# Swaps in a minibinder against a DinB-like protein

The target was a DinB-like domain-containing protein from a Saprospirales bacterium.

Target sequence: MLLPFEAIIVNRRIFLSMLENYSLEQLNFIPKGYSNNIFWNIAHSVASMQLLVYSLSNSNWRIPKEIVKGYRNGTRPDRLYTQEEVDAVKSILVSSAEQCEKDYNDGYFGDYKGFSTATGFDMNSIEDAINFNLYHEGLHMGYILAIKRFLADIV

Starting binder: SLEEQYQEALAKNKEMAERMGLTEKEIKKLMKKIRKLPAKSPDDLYKKGLAVIFDYDFFGDYFN

Computed backbone of the complex, before any changes:
């Protein structure tokens, strides 16, 4: 069975490059009609892996709880993010995905109770959660690419 | 008892919502919805509750 850790880690490196190459103002920018910014989408992807893979398998998070709780679904930018907050996410962006692969290989994850989503995903195993994580990070990459189109006037 | 088993299923749903990092306000809202789910057994209630929590966390404003 092939799990998508290589693709997830490639995506995390792309996210890291974005954090390195966009200004803080660009990372904070929320286009008219949008609810979030580039930075939130990246940080949300990091937080969401902890929920999808760790929480749903009854396993403890591997990153600081303030990052998980600060960027999970149901949060939104309600103030400008600081460079310190960006740097905190940068410092764990790739390593959190690498740790997830290590934890999978080490048998760290607990029992995964199966369920089916209203949208048609069958979440019956830790492997299903890891596959869904790749899909979910792809959706947030798509949001970022849409926001990116509005940055021409932002320095 | 069966009623105790249903209450245990609801407690497990609440615990999972807490592990997903939901606020007390969000948990209260979702638990009201979960208590009303048509379930054939305590295990069925637990599984349907997980789906409600999951969908709230991952599909809310997905296509905005």
């Amino acid at each position: 069975m092939l799990l998508p850790f290589e693709a997830i880690i490639v995506n995390r490196r792309i996210f890291l490059s974005m954090l390195e190459n966009y200004s803080l103002e660009q990372l904070n920018f929320i286009p008219k009609g949008y609810s979030n910014n580039i930075f939130w989408n990246i940080a949300h992807s990091v937080a969401s892996m902890q929920l999808l893979v760790y929480s749903l398998s009854n396993s403890n998070w591997r990153i600081p709880k303030e990052i998980v709780k600060g960027y999970r679904n149901g949060t939104r930018p309600d103030r400008l993010y600081t460079q310190e907050e960006v740097d905190a996410v940068k410092s764990i962006l790739v390593s959190s995905a690498e740790q997830c692969e290590k934890d999978y290989n080490d048998g760290y994850f607990g029992d995964y109770k199966g369920f089916s989503t209203a949208t048609g995903f069958d979440m019956n195993s830790i492997e299903d959660a890891i596959n869904f994580n790749l899909y979910h990070e792809g959706l947030h990459m798509g949001y970022i690419l849409a926001i990116k189109r509005f940055l021409a006037d932002i320095v | 008892s069966l009623e105790e088993q249903y209450q245990e299923a609801l407690a497990k749903n609440k615990e999972m919502a807490e592990r997903m990092g939901l606020t007390e306000k969000e948990i209260k809202k979702l638990m009201k919805k979960i208590r009303k789910l048509p379930a054939k057994s305590p295990d069925d209630l637990y599984k349907k509750g997980l789906a409600v929590i999951f969908d709230y966390d991952f599909f809310g404003d997905y296509f905005n």

All structures and binding outcomes here were computed, and none was measured.

## Step 1: Y56W and F58M

As far as predicted binding went, Y56W with F58M was neutral, so the starting design remained the parent, the running best. Binder Trp56 packed against target Asn73, which tyrosine had only grazed. Binder Met58 traded phenylalanine's contacts with target Leu52, Phe132 and His136 for Thr119, Phe121 and Leu139. Binder Gly21 lost its backbone hydrogen bond to target Arg72, so gains and losses may have cancelled.

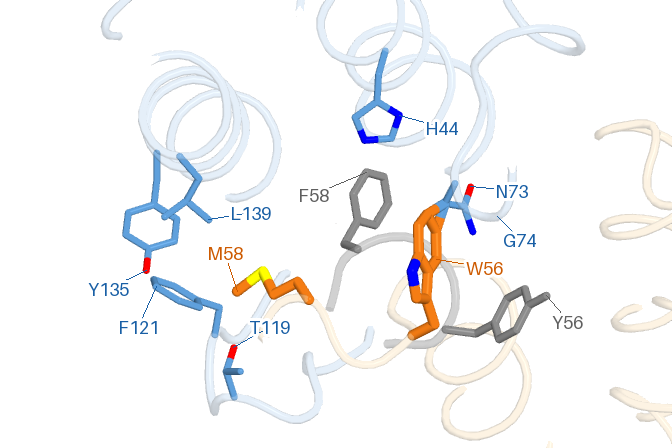
Y56W and F58M with target Asn73, Phe121 and Leu139; old side chains are gray, new ones orange and target residues blue. Only one of the repeated predictions is pictured each time, with dashes for its possible hydrogen bonds; a bond that most other predictions lack is treated as absent in the text.

## Step 2: M16F and F59M

The predicted effect of M16F with F59M on binding was negative, and the parent stayed. Binder Met16 had rested on target Ser55 and Leu56, and binder Phe59 on target Thr119, Phe121 and Phe132. The variant could not be placed reliably. Either a rigid ring at 16 or the missing ring at 59 might have spoiled the fit.

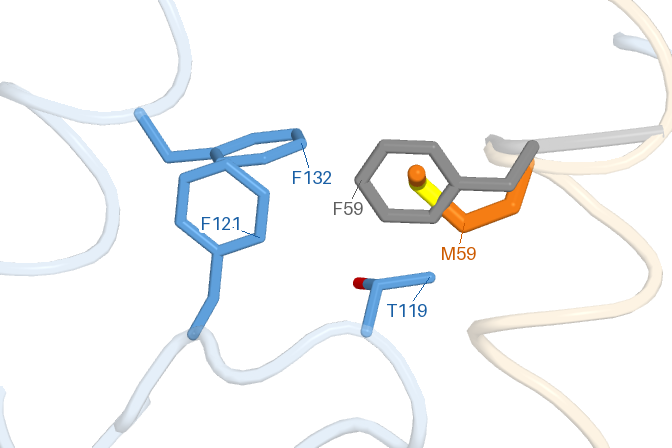
F59M with target Thr119, Phe121 and Phe132.

## Step 3: M20Q and D55T

For binding to the target, M20Q with D55T was predicted to be strongly detrimental. Binder Met20 had packed against target Leu51 and Leu56, greasy partners for a polar glutamine. Binder Asp55 had hydrogen-bonded to the backbone of target Ala118, perhaps beyond threonine's reach. No dependable pose emerged, and both swaps were dropped.

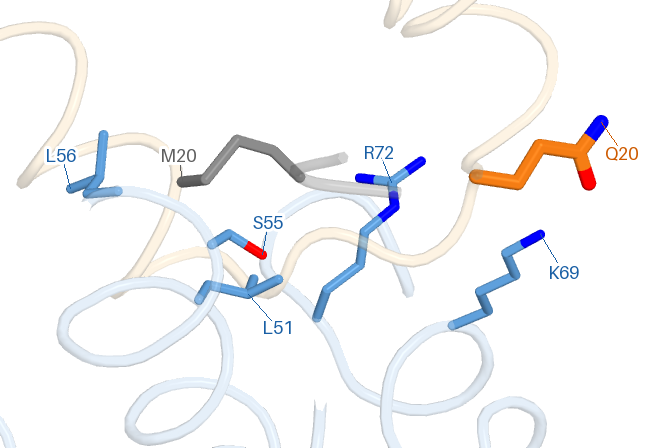
M20Q overlaid on the parent's pose, with target Leu51, Ser55 and Leu56.

## Step 4: F54D

As far as modelled binding went, F54D was strongly detrimental and was discarded. Binder Phe54, in the third helix, had nestled among target Leu52, Leu56, Phe115, Thr117, Met123 and Phe132. The variant's placement was uncertain, but aspartate probably left this largely hydrophobic pocket underfilled while bringing a charge into it.

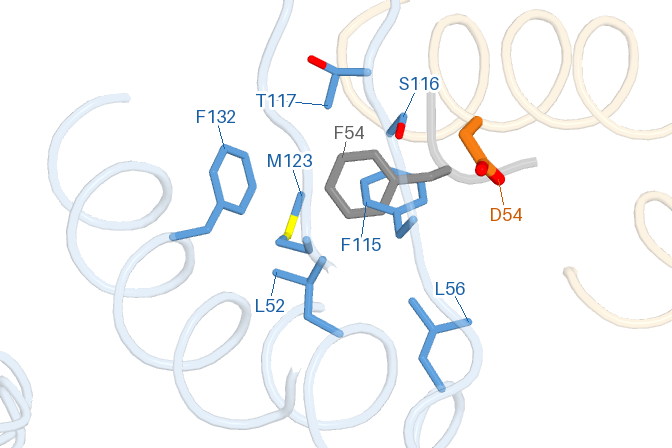
F54D with target Leu52, Leu56, Phe115 and Phe132.

## Step 5: F54W and N64F

The computed effect of F54W with N64F was strongly negative, leaving the parent unchanged and the variant's pose unresolved. Tryptophan may have been too bulky for the pocket around binder Phe54. The binder's terminal Asn64 had only brushed target Tyr143, though its swap could also have contributed.

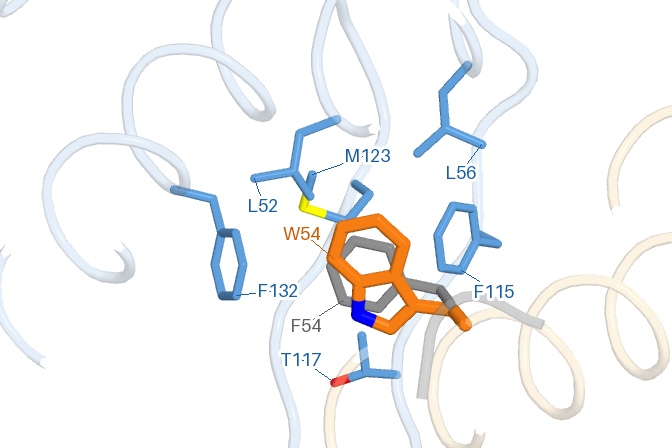
F54W with target Leu52, Phe115, Met123 and Phe132.

## Step 6: F54Y and F63L

For predicted binding, F54Y with F63L was detrimental, and neither was kept. Tyrosine preserved the ring at binder position 54 but added a hydroxyl, possibly unwelcome among nonpolar neighbours. Binder Phe63 had made only glancing contact with target Tyr143. No trustworthy pose was available to check this reading.

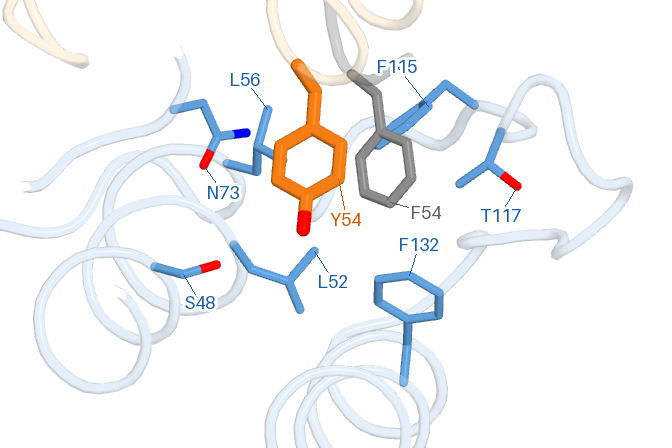
F54Y with target Ser48, Leu52, Phe115 and Phe132.

## Step 7: F54N and F58Y

In the predictions, F54N with F58Y was strongly detrimental to binding, and the parent stood. The variant had no settled pose. Both swaps put polar groups where binder phenylalanines had packed against target Leu52 and Phe132, which plausibly weakened the hydrophobic centre of the interface.

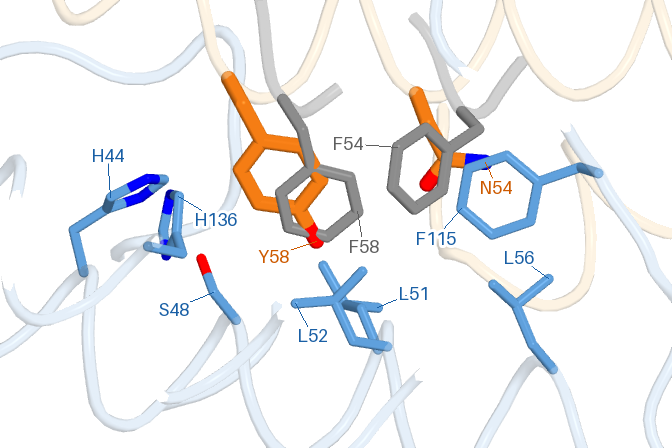
F54N and F58Y with target Leu52, Phe115 and His136.

## Step 8: F58I and D61R

The effect of F58I with D61R on modelled binding was negative, so both were set aside. Isoleucine, short and branched, may not have reached target Leu52, Phe132 and His136 as binder Phe58 had. D61R reversed a charge in the binder's tail, at the fringe of target Tyr143. The new contacts could not be established.

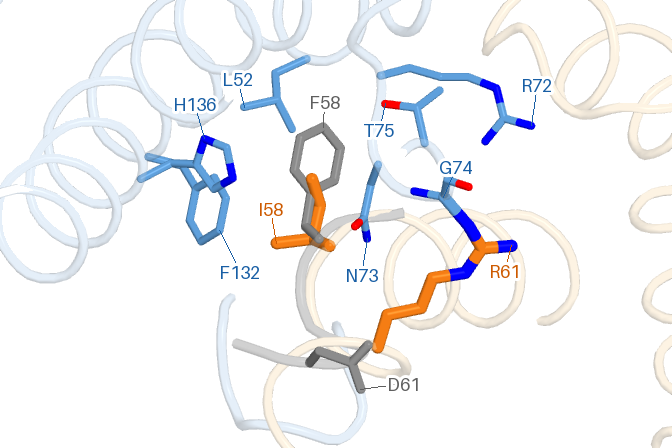
F58I and D61R with target Leu52, Arg72, Phe132 and His136.

## Step 9: D57L and F58M

For binding to the target, D57L with F58M was predicted to be beneficial, and this variant became the parent. Binder Asp57 had only skimmed target Arg72 and Asn73, whereas leucine packed on target Leu51. Binder Met58 retained target Leu52, Phe132 and His136, adding a backbone hydrogen bond to His136.

Binder Met20, Lys47 and Phe59 picked up target Ser55, Gly114 and Leu139, respectively, while binder Phe54 lost target Leu56. The new leucine pairing was a plausible source of the gain, but neither swap was tested alone.

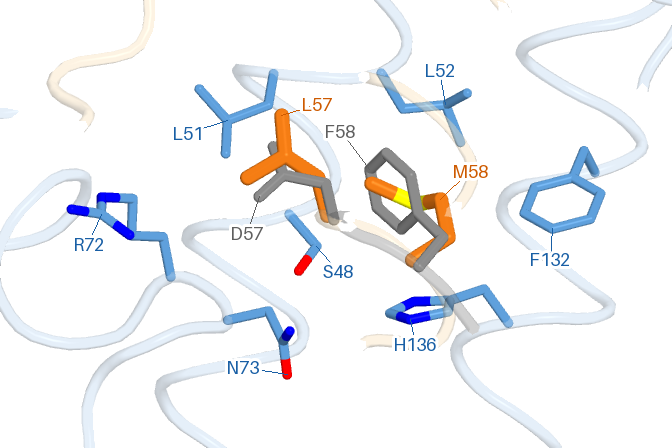
D57L and F58M with target Leu51, Leu52, Phe132 and His136.

## Step 10: K47L

As far as computed binding went, K47L was strongly detrimental and was not retained. Binder Lys47 had lain along target Lys113, Gly114 and Phe115. The variant's position was unclear, but lysine's long, flexible chain may have followed this surface in a way branched leucine could not.

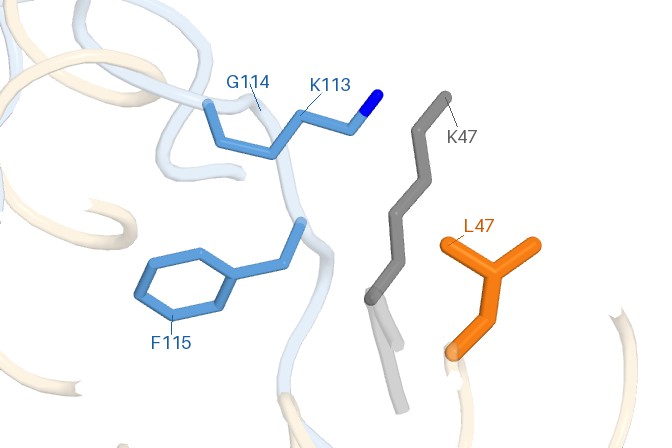
K47L overlaid on the parent's pose, with target Lys113, Gly114 and Phe115.

## Step 11: G21E and F54L

The predicted effect of G21E with F54L was strongly negative, and the parent stayed. Binder Gly21 had made a backbone hydrogen bond to target Arg72 from a loop that may need glycine's flexibility. Leucine at binder position 54 was hydrophobic but perhaps too small for the pocket. With no reliable pose, both explanations remained tentative.

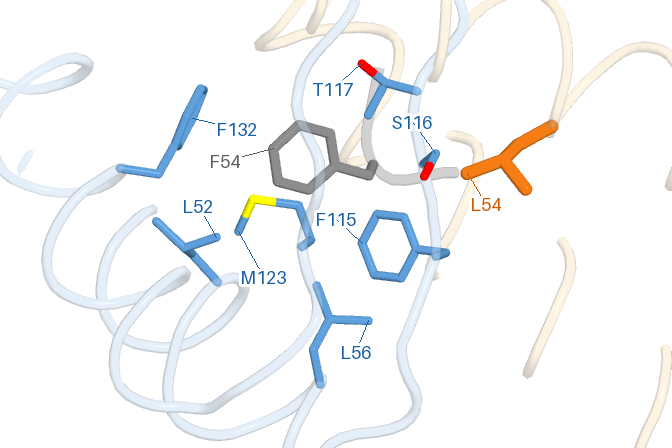
F54L overlaid on the parent's pose, with target Leu52, Phe115 and Phe132.

## Step 12: A51W and D55Y

For modelled binding, A51W with D55Y was strongly detrimental, and both were dropped. Binder Ala51 had lightly touched the target strand from Phe115 to Thr117, and binder Asp55 had packed on target Thr117. The variant did not dock convincingly, perhaps because large rings crowded that strand.

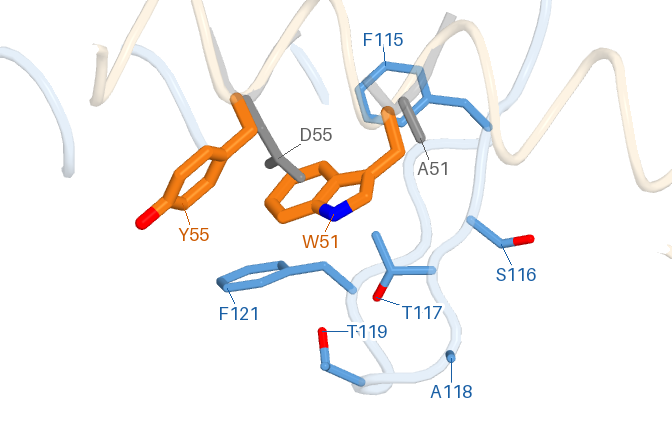
A51W and D55Y with target Phe115, Ser116 and Thr117.

## Step 13: E15K

As far as predicted binding went, E15K was beneficial and was carried forward. Neither glutamate nor lysine at this position in the binder's first helix touched the target steadily. Nearby, binder Arg19 gained a hydrogen bond to the backbone of target Ser55. The charge reversal may have acted indirectly.

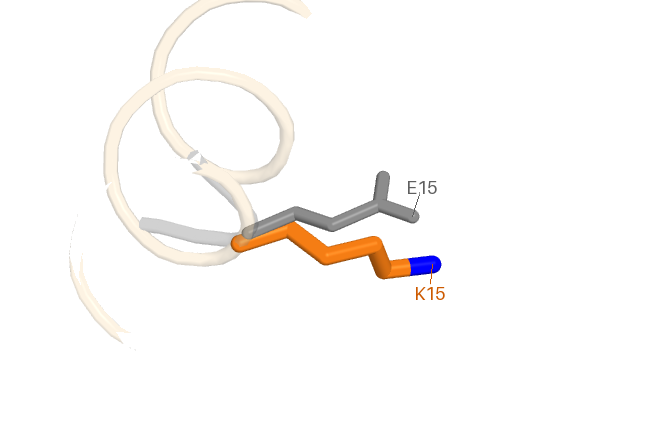
E15K, with no target residue close enough to be drawn.

## Step 14: Q5E and Y56W

The computed effect of Q5E with Y56W on binding was negative, so the parent was kept. Binder position 5 made no lasting target contact in either form. Binder Trp56 kept tyrosine's backbone hydrogen bond to target Asn73 and added packing on target Gly74, while binder Arg19 packed on target Asn58. These contacts did not explain the decline.

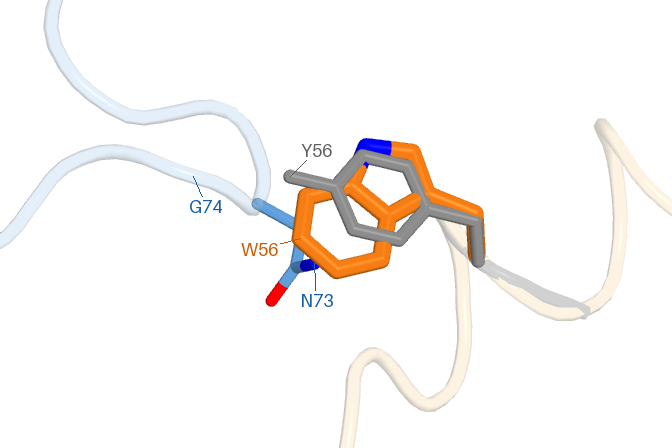
Y56W with target Asn73 and Gly74.

## Step 15: A17M and Y56W

For binding to the target, A17M with Y56W was predicted to be beneficial, making this variant the parent. Binder position 17 had no persistent target contact before or after. Binder Trp56 preserved the backbone bond to target Asn73 and packed on both Asn73 and Gly74. However, binder Met16 lost target Ser55, and binder Arg19 lost its hydrogen bonds to target Ser55 and Asn58. Since Y56W had also accompanied neutral and negative outcomes, tryptophan alone could not be credited.

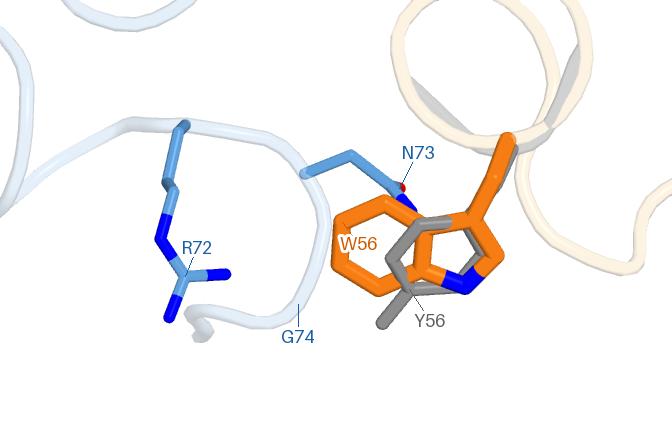
Y56W with target Arg72, Asn73 and Gly74.

## Step 16: L22V

As far as modelled binding went, L22V was strongly detrimental and was discarded. Binder Leu22, in the loop after the first helix, had packed against target Arg72. The variant's pose was uncertain, but the shorter valine may have fallen short of the arginine or distorted the loop.

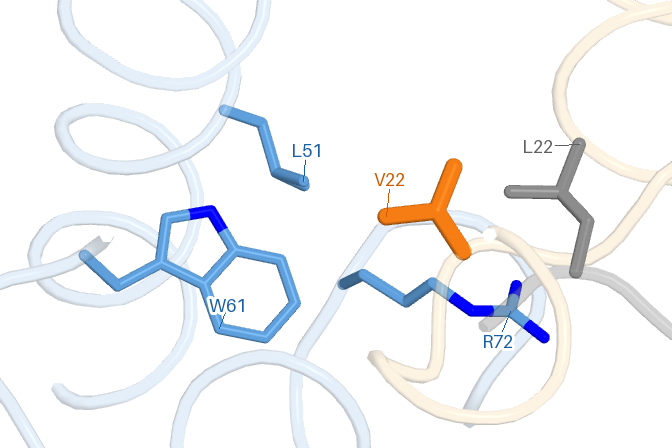
L22V overlaid on the parent's pose, with target Leu51, Trp61 and Arg72.

## The final design

The best design came from step 15 and carried E15K, A17M, Y56W, D57L and F58M. It was predicted to bind far better than the starting design, with a confidently modelled interface.

Final binder: SLEEQYQEALAKNKKMMERMGLTEKEIKKLMKKIRKLPAKSPDDLYKKGLAVIFDWLMFGDYFN

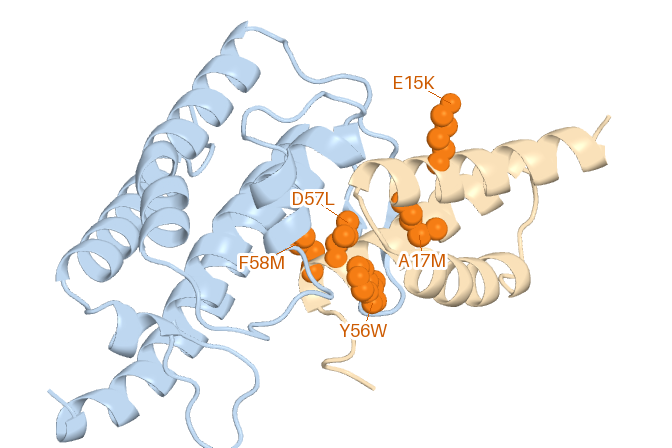
The final complex, with the target pale blue, the binder pale orange and the changed side chains as orange spheres.

## What this target wants from a binder

The predictions favored a hydrophobic third helix centred on binder Phe54, set among target Leu52, Leu56, Phe115, Thr117, Met123 and Phe132. Every variant replacing it fared worse, although only aspartate was tried alone. Around it, they favored binder Leu57 on target Leu51, flexible Met58 on target Phe132 and His136, aromatic Phe59 on target Phe121, and Trp56 against target Asn73 and Gly74. Support for these came from combined swaps.

On one flank, the favored design laid binder Met16 and Met20 on target Leu56, and held target Arg72 through binder Gly21's backbone, Leu22's packing and Glu26's salt bridge. On the other, it ran binder Lys47 along target Lys113 and Gly114, with binder Asp43 forming a salt bridge to Lys113. Away from direct contact, lysine was preferred to glutamate at binder position 15.

The predictions argued against charge at binder position 54, valine at 22 and leucine at 47. More tentatively, they disfavored polar groups at 20 and 58, and bulky rings at 51 and 55.